# Designing a minibinder against a bacterial rhodanese-like protein

The target is a bacterial rhodanese-like domain-containing protein.

Target sequence: MFAMLMGLKGIAPRALHARLGRDGMTVVDVNASQSWQRARVPGAINLAPDFDAALLPPDHATPLVFYCSNPLCRKAPQAARRAEKLGYANVQVMAAGITGWVSAGLPVDSGS

Starting binder sequence: DNYFESLSPLQMLDLMRIYIKKLESKASPDMIEAMRATLDAFVSVVRKNGGSASAEIRSMMIDFLRFLKRKLNQ

Structure prediction before any mutation:
């Protein structure tokens, strides 16, 4: 919801899954650490929505995809807008969140 | 201006379904998919709460209805 209201570019779970491991893309889970440990998009890093800019790849051409729990979560839209303000040119939100990813039957990583 | 605020959560869900259906011929497939995912999330929350919604959820539902109505009028 909030990504649409804020005019942020979206990506559906199946489209993201097809892109994993390509284009040097970084996927960022902005859920709590406990949620990220239980189930995450394969290869996703865990950051707070107000992350330290130094934790992102320094090349602003790097494609970034942010997600949180579900379409009603504000965290991923907030983090995505922060990345845009930092100068990242290719920012998307997976609005469905980890809930939508799991519901689509897509694979997850778990553990620390 | 107060129309959405007078609706129950279940009435809001029905109206979302109507607006999204009307938008199917106007909005991109990706936008429709995002709108439907948002509707499904609201359906889940309202059903878990026995057909009711917190003030926060009601506010989010009204914001989404206003967004959908704006898209219909474009």
């Amino acid at each position: 919801m909030f990504a649409m209201l804020m005019g942020l570019k979206g990506i559906a779970p199946r489209a993201l899954h097809a892109r994993l491991g390509r284009d040097g893309m970084t996927v960022v889970d902005v859920n709590a650490s406990q949620s990220w440990q239980r189930a995450r998009v394969p290869g996703a890093i865990n950051l707070a929505p107000d992350f330290d800019a130094a934790l992102l790849p320094p090349d602003h051409a790097t494609p970034l995809v942010f997600y949180c729990s579900n379409p009603l979560c504000r965290k991923a839209p907030q983090a995505a807008r922060r990345a845009e303000k930092l100068g990242y040119a290719n920012v998307q939100v997976m609005a469905a969140g980890i809930t939508g990813w799991v519901s689509a039957g897509l694979p997850v990583d778990s553990g620390s | 201006d107060n129309y959405f605020e007078s609706l129950s959560p279940l009435q809001m869900l029905d109206l979302m379904r109507i607006y999204i259906k009307k938008l199917e011929s106007k909005a991109s497939p990706d936008m429709i998919e995002a709108m439907r995912a948002t509707l499904d999330a609201f359906v889940s929350v309202v059903r878990k709460n026995g057909g009711s919604a917190s003030a926060e959820i009601r506010s989010m539902m009204i914001d989404f209805l206003r967004f959908l109505k704006r898209k219909l009028n474009q």

Every structure and every shift in binding described here is computed, and none is measured.

## E33I, A37E and F67M

Do E33I, A37E and F67M do anything to binding? Yes, they are predicted to weaken it greatly. In the starting binder, E33 and A37 on helix 2 only graze target A12 and P71 respectively, while F67 on helix 3 rests against target M4 and L5. The mutant cannot be placed reliably on the target. Losing the aromatic ring may matter, but three simultaneous changes leave the cause open.

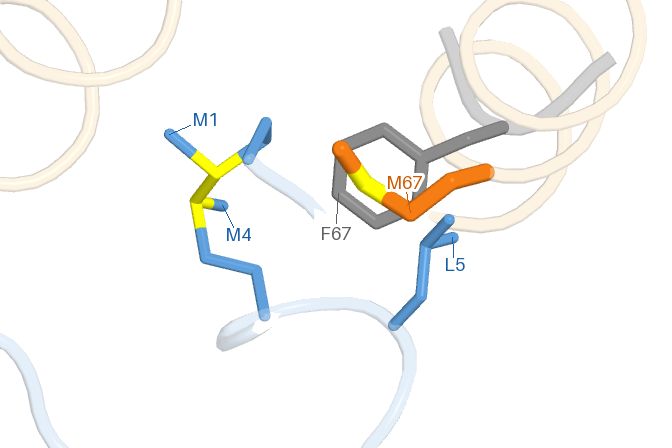
F67M near target M1, M4 and L5, with the old side chain gray, the new one orange and target residues blue. Throughout, dashed lines are the polar contacts of just the one model drawn; only those that persist from model to model count as bonds in the text.

## A34E and D63Q

How do A34E and D63Q alter recognition of the target? Predicted recognition improves. On helix 2, alanine 34 touches target M4, and the longer glutamate also reaches target A95. On helix 3, glutamine 63 keeps the aspartate's faint contact with target L5 and brushes target F2 and R74. Binder M35 also settles against target M4. Extra reach plausibly helps, and both changes are carried forward.

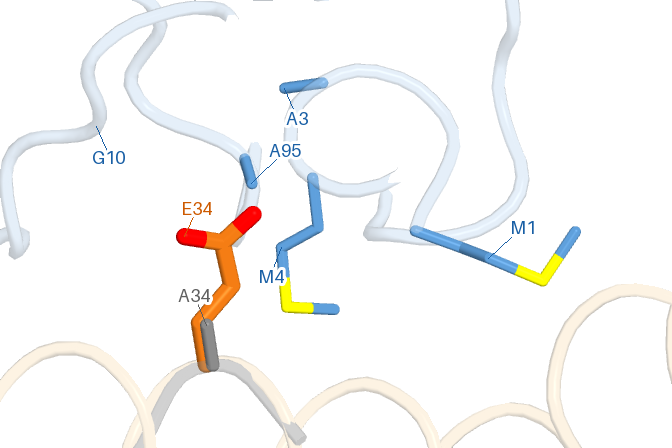
A34E with target M1, A3, M4, G10 and A95.

## E34V, F42Y and R70V

With E34V, F42Y and R70V, is binding tighter or looser than in the best design so far? Much looser, the prediction says. Binder E34 had lain against target M4 and A95, F42 on helix 2 against target M1 and L72, and R70 on helix 3 just within reach of target L5. No dependable pose emerges. Tyrosine's hydroxyl may be unwelcome among those greasy neighbors, though it is not tested alone.

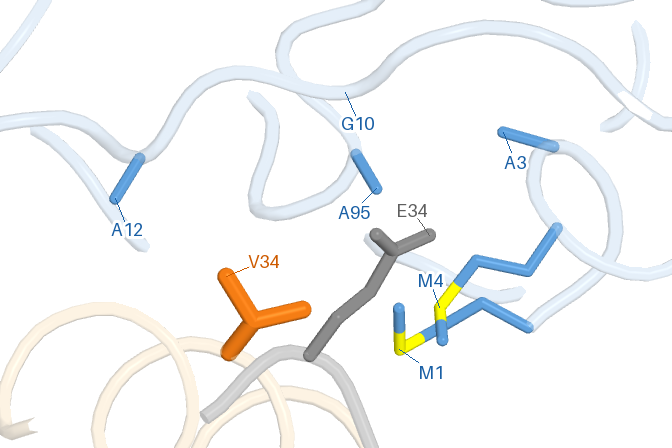
E34V with target M1, A3, M4, G10, A12 and A95.

## E34I and F67I

Does binding drop with E34I and F67I? Yes, computed binding drops steeply. Both of the binder's original side chains touch target M4, with E34 also meeting target A95 and F67 target L5. The mutant's placement is uncertain. Isoleucine branches close to the backbone, so it may reproduce neither glutamate's reach nor phenylalanine's flat face.

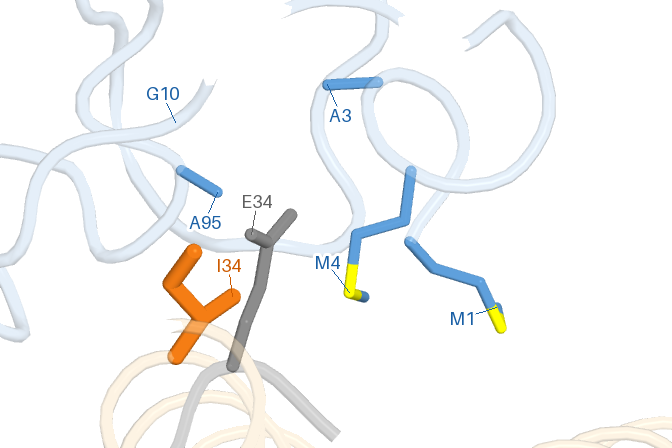
E34I with target M1, A3, M4, G10 and A95.

## E34V, A41L and F42A

How does the E34V, A41L, F42A mutant compare with the best design so far? It is expected to bind far more weakly. Along binder helix 2, it shortens residue 34, enlarges the alanine facing target P71 and L72, and removes the ring covering target M1 and L72. Crowding beside a new cavity is conceivable, but there is no trustworthy pose to check.

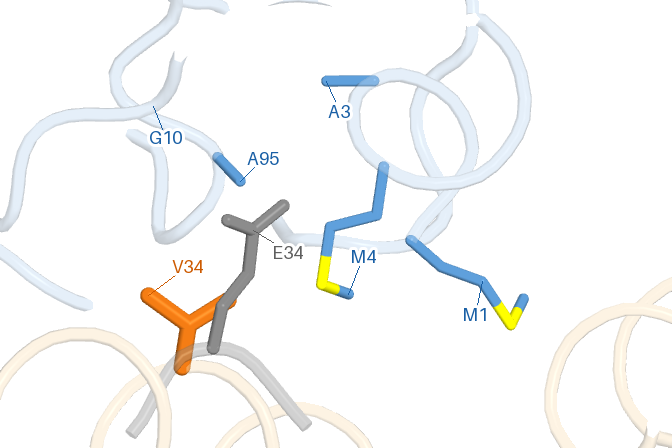
E34V beside target M1, A3, M4, G10 and A95.

## E34R, M60R and F67V

Do E34R, M60R and F67V give better affinity? No, predicted affinity is far poorer. Binder M60, on helix 3, had nestled against target M1, F2 and L72, an oily setting that should suit a charged arginine badly. The mutant also reverses the charge at 34 and shrinks 67, both beside target M4. It finds no convincing pose, and the blame cannot be divided.

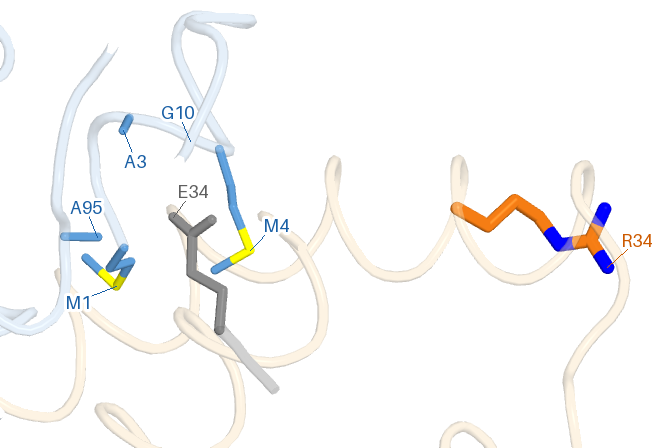
E34R, laid onto the earlier design's pose, with target M1, A3, M4, G10 and A95.

## M16Q, A27L and A37G

Do M16Q, A27L and A37G affect binding at all? Yes, they strengthen it in the model. Binder positions 16, on helix 1, and 27, in a loop, make no lasting target contact before or after. Glycine 37 skims target P71 just as alanine did. The contacts do not explain the gain, but all three changes are kept.

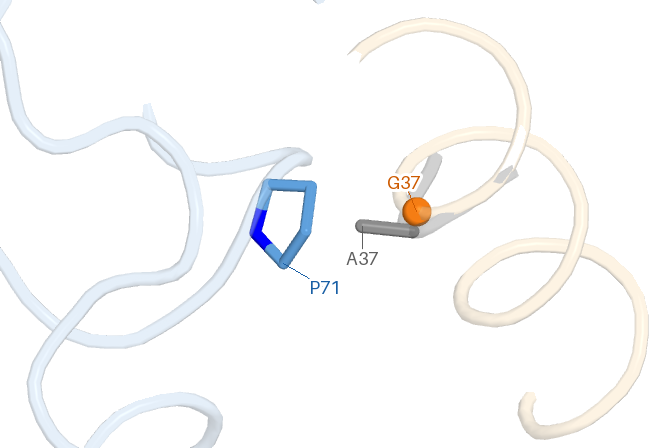
A37G beside target P71.

## T38V, V45I and F64I

What do T38V, V45I and F64I do to recognition? Modelled recognition worsens sharply. Binder T38, on helix 2, lay against target M1 and hydrogen-bonded to its backbone. Valine lacks the hydroxyl and merely brushes target P71 and L72. Residue 45 on the same helix still skims target L72, and residue 64 on helix 3 still meets target M1. Binder F42 and M60 both let go of that methionine, so a loosened hold on it is a likely cause.

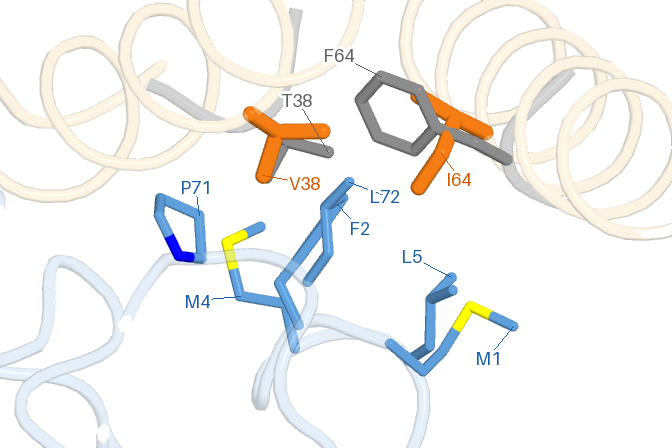
T38V and F64I with target M1, F2, M4, L5, P71 and L72.

## M60L and F64A

Do M60L and F64A, both on helix 3, tighten or loosen the hold? They are predicted to loosen it considerably. Leucine 60 keeps target F2 but trades target M1 and L72 for R74, while alanine 64 still touches target M1. That methionine leaves binder F42 for M35 and E34, the latter hydrogen-bonding to its backbone. These new contacts apparently fail to replace the old nonpolar packing.

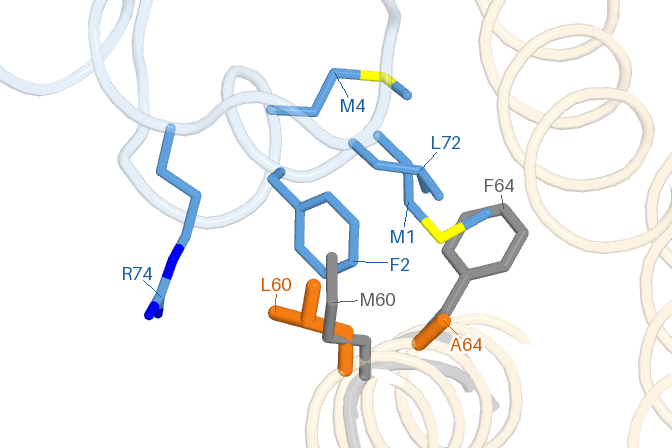
M60L and F64A with target M1, F2, M4, L72 and R74.

## M31P, M35K and F42Y

Does binding fall with M31P, M35K and F42Y, all on helix 2? Yes, predicted binding falls a long way. Proline, which lacks a backbone NH for helical hydrogen bonding, loses residue 31's contact with target M4. Lysine 35 keeps that contact but brings a charge to it. Tyrosine 42 holds target L72 and loses M1, and binder M60 slips off target L72. The nonpolar contact surface seems to erode in several places.

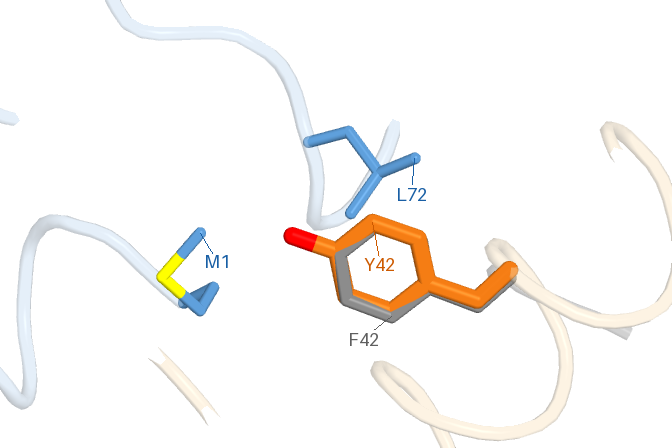
F42Y with target M1 and L72.

## M31E, G37A and F64A

How does the M31E, G37A, F64A mutant bind beside the best design so far? More tightly, by prediction, and in a shifted pose. Glutamate 31 stays against target M4, the restored alanine 37 moves from target P71 to P13, and residue 64 exchanges target M1 for F2. Binder I20 also gains target F2, and L27 gains target M4. Binder E34 leaves target M4 and A95 for G10, I11 and A12, while T38 releases target M1.

Removing the ring at 64 may make room for target F2. Yet F64A fared badly alongside M60L, so any benefit seems to depend on its company. All three changes are carried forward.

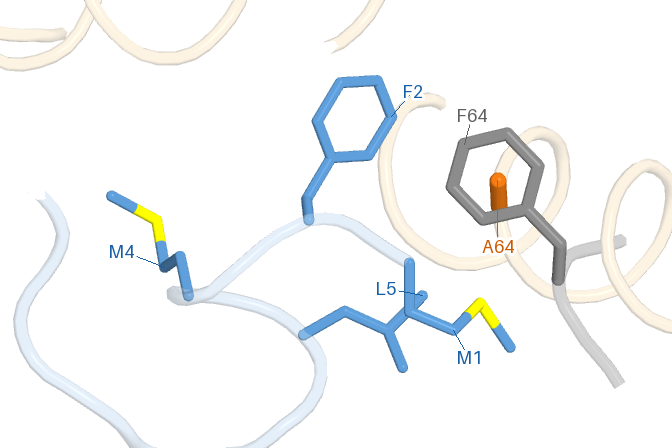
F64A with target M1, F2, M4 and L5.

## E34R, A41L and F67M

Is affinity better with E34R, A41L and F67M? No, computed affinity is much lower. Binder E34 now follows target G10, I11 and A12, A41 fits against target P71 and A96, and F67 still covers target M4 and L5. Extra bulk on helix 2 could spoil that close fit, but the mutant has no reliable placement to confirm it.

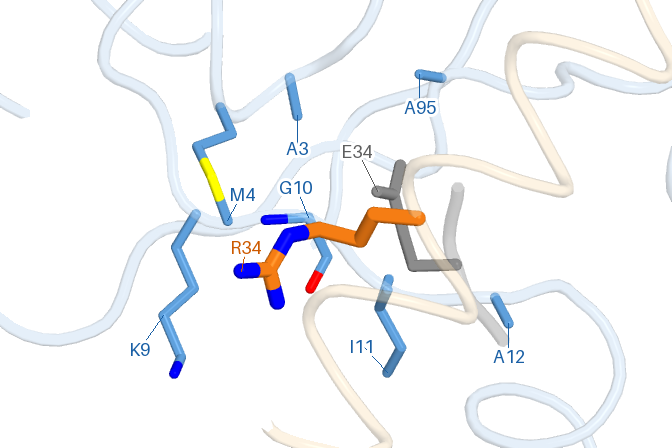
E34R, laid onto the earlier design's pose, with target A3, M4, K9, G10, I11, A12 and A95.

## A41L, E56Y and F67L

Do A41L, E56Y and F67L make any difference to binding? Yes, they weaken predicted binding severely. Leucine 41 keeps target P71, trading A96 for N70 and L72. On helix 3, tyrosine 56 gives up glutamate's salt bridge to target R74 and only grazes target L72. Leucine 67 retains target M4 and L5.

The pose shifts, and binder D30 takes up target G10 through A12. Binder I20, L27 and E34 lose target F2, M4 and G10 respectively. The lost charge pair and the bulk at 41 are both plausible causes.

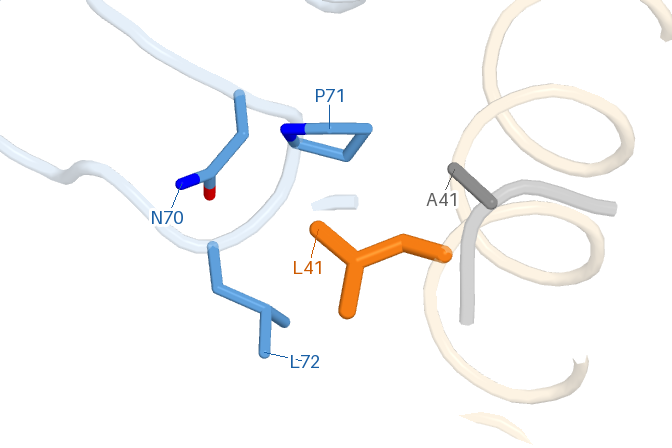
A41L, with the old binder laid onto the new pose, near target N70, P71 and L72.

## L27F, E31H and E34V

How does recognition respond to L27F, E31H and E34V? It is predicted to deteriorate badly. Binder L27 and E31 both touched target M4, and neither new ring keeps a steady target contact. Valine 34 still lies along target G10, I11 and A12, and binder T38 regains target M1. Uncovering target M4 looks like the clearest cost.

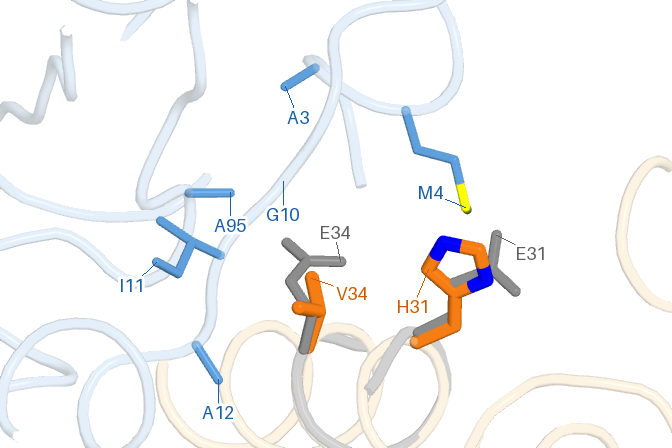
E34V and E31H with target A3, M4, G10, I11, A12 and A95.

## T38Y and F67M

Would T38Y and F67M bind more tightly or more loosely? Far more loosely, in the model. Tyrosine 38 keeps threonine's contacts with target P71 and A95 but loses F2, while methionine 67 keeps target M4 and L5. As the pose shifts, binder M60 gains target F2 and Q63 gains target L5. However, binder I20 loses target F2, and L27 and E31 lose target M4. The large ring may not fit where threonine sat.

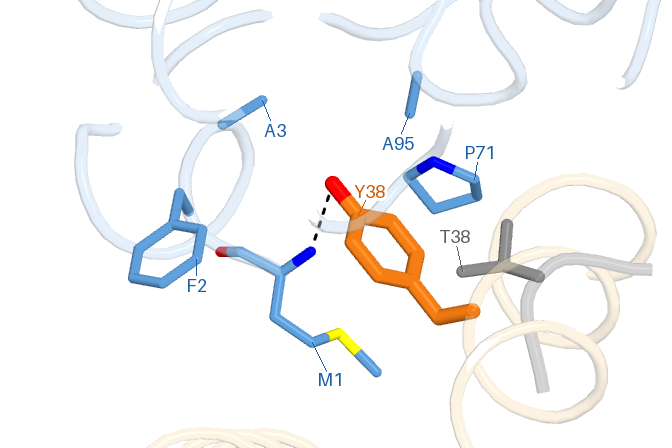
T38Y, with the old binder laid onto the new pose, near target M1, F2, A3, P71 and A95.

## L39Y and M60L

Does binding decline with L39Y and M60L? Yes, a large decline is predicted. On helix 2, residue 39 loses its slight touch on target F2. Leucine 60 meets target F2 in place of M1 and L72. The pose shifts, returning binder E34 to target M4 and A95, with a hydrogen bond to the backbone of target M1. Binder I20 comes off target F2, and L27 and E31 off target M4. Both M60L mutants lose residue 60's hold on target M1 and L72, suggesting that methionine's length and flexibility matter.

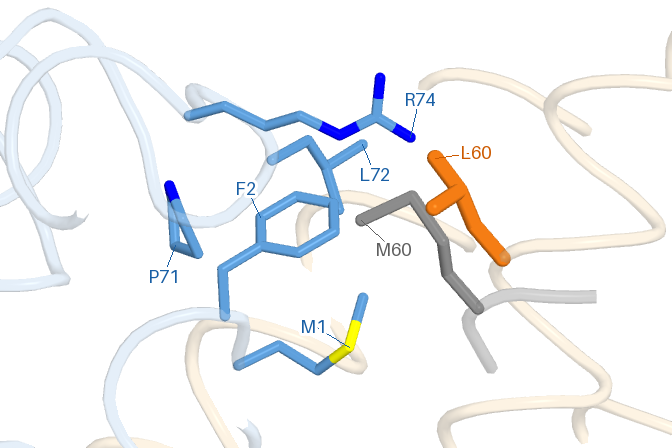
M60L with target M1, F2, P71, L72 and R74.

## A41G, F67S and K71E

How does the A41G, F67S, K71E mutant measure up to the best design so far? Its expected binding is much weaker. Glycine removes the binder's methyl group facing target P71 and A96, and serine puts a small polar group where a ring covered target M4 and L5. K71E reverses a charge on helix 3 that only skimmed target M4. Lost nonpolar packing is a reasonable guess, though no pose is dependable.

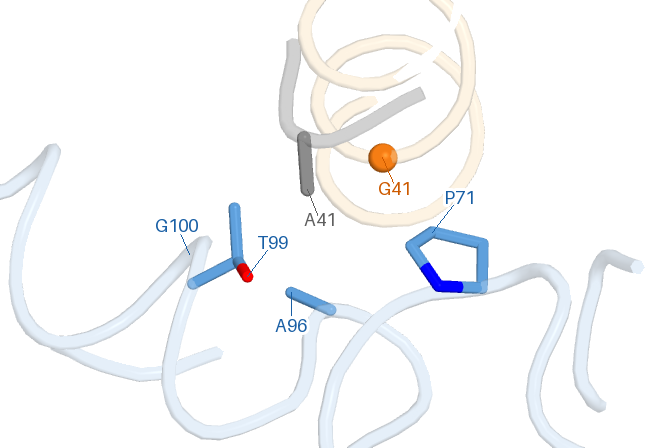
A41G, laid onto the earlier design's pose, with target P71, A96, T99 and G100.

## What this target wants from a binder

The best design overall is the M31E, G37A, F64A mutant. It differs from the start by M16Q, A27L, M31E, A34E, D63Q and F64A, and is predicted to bind far better, with a confidently modelled interface.

Final binder sequence: DNYFESLSPLQMLDLQRIYIKKLESKLSPDEIEEMRATLDAFVSVVRKNGGSASAEIRSMMIQALRFLKRKLNQ

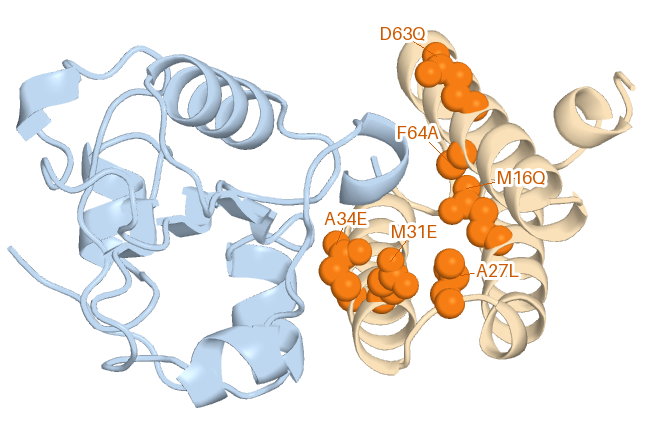
The whole final complex, with the target pale blue, the binder pale orange and side chains that differ from the start as orange spheres.

The predictions favor mostly nonpolar cover for the target's M1, F2, M4, L5 and L72. On the binder, that means flexible M60 against target M1 and L72, aromatic F42 against target L72, and aromatic F67 over target M4 and L5. Binder L27, E31 and M35 also flank target M4, while I20, M35, L68 and a small A64 surround target F2.

Along binder helix 2, they favor compact side chains: A37 at target P13, T38 at target F2, P71 and A95, and A41 at target P71 and A96. Glutamate suits binder position 34, beside target G10 through A12, and position 56, where it pairs with target R74.

The predictions argue against bulk at binder positions 38 and 41, against replacing F42, M60 or F67, and against poses that pull the binder off target F2 and M4. Because every mutant combines changes, these preferences are inferences about residues working together.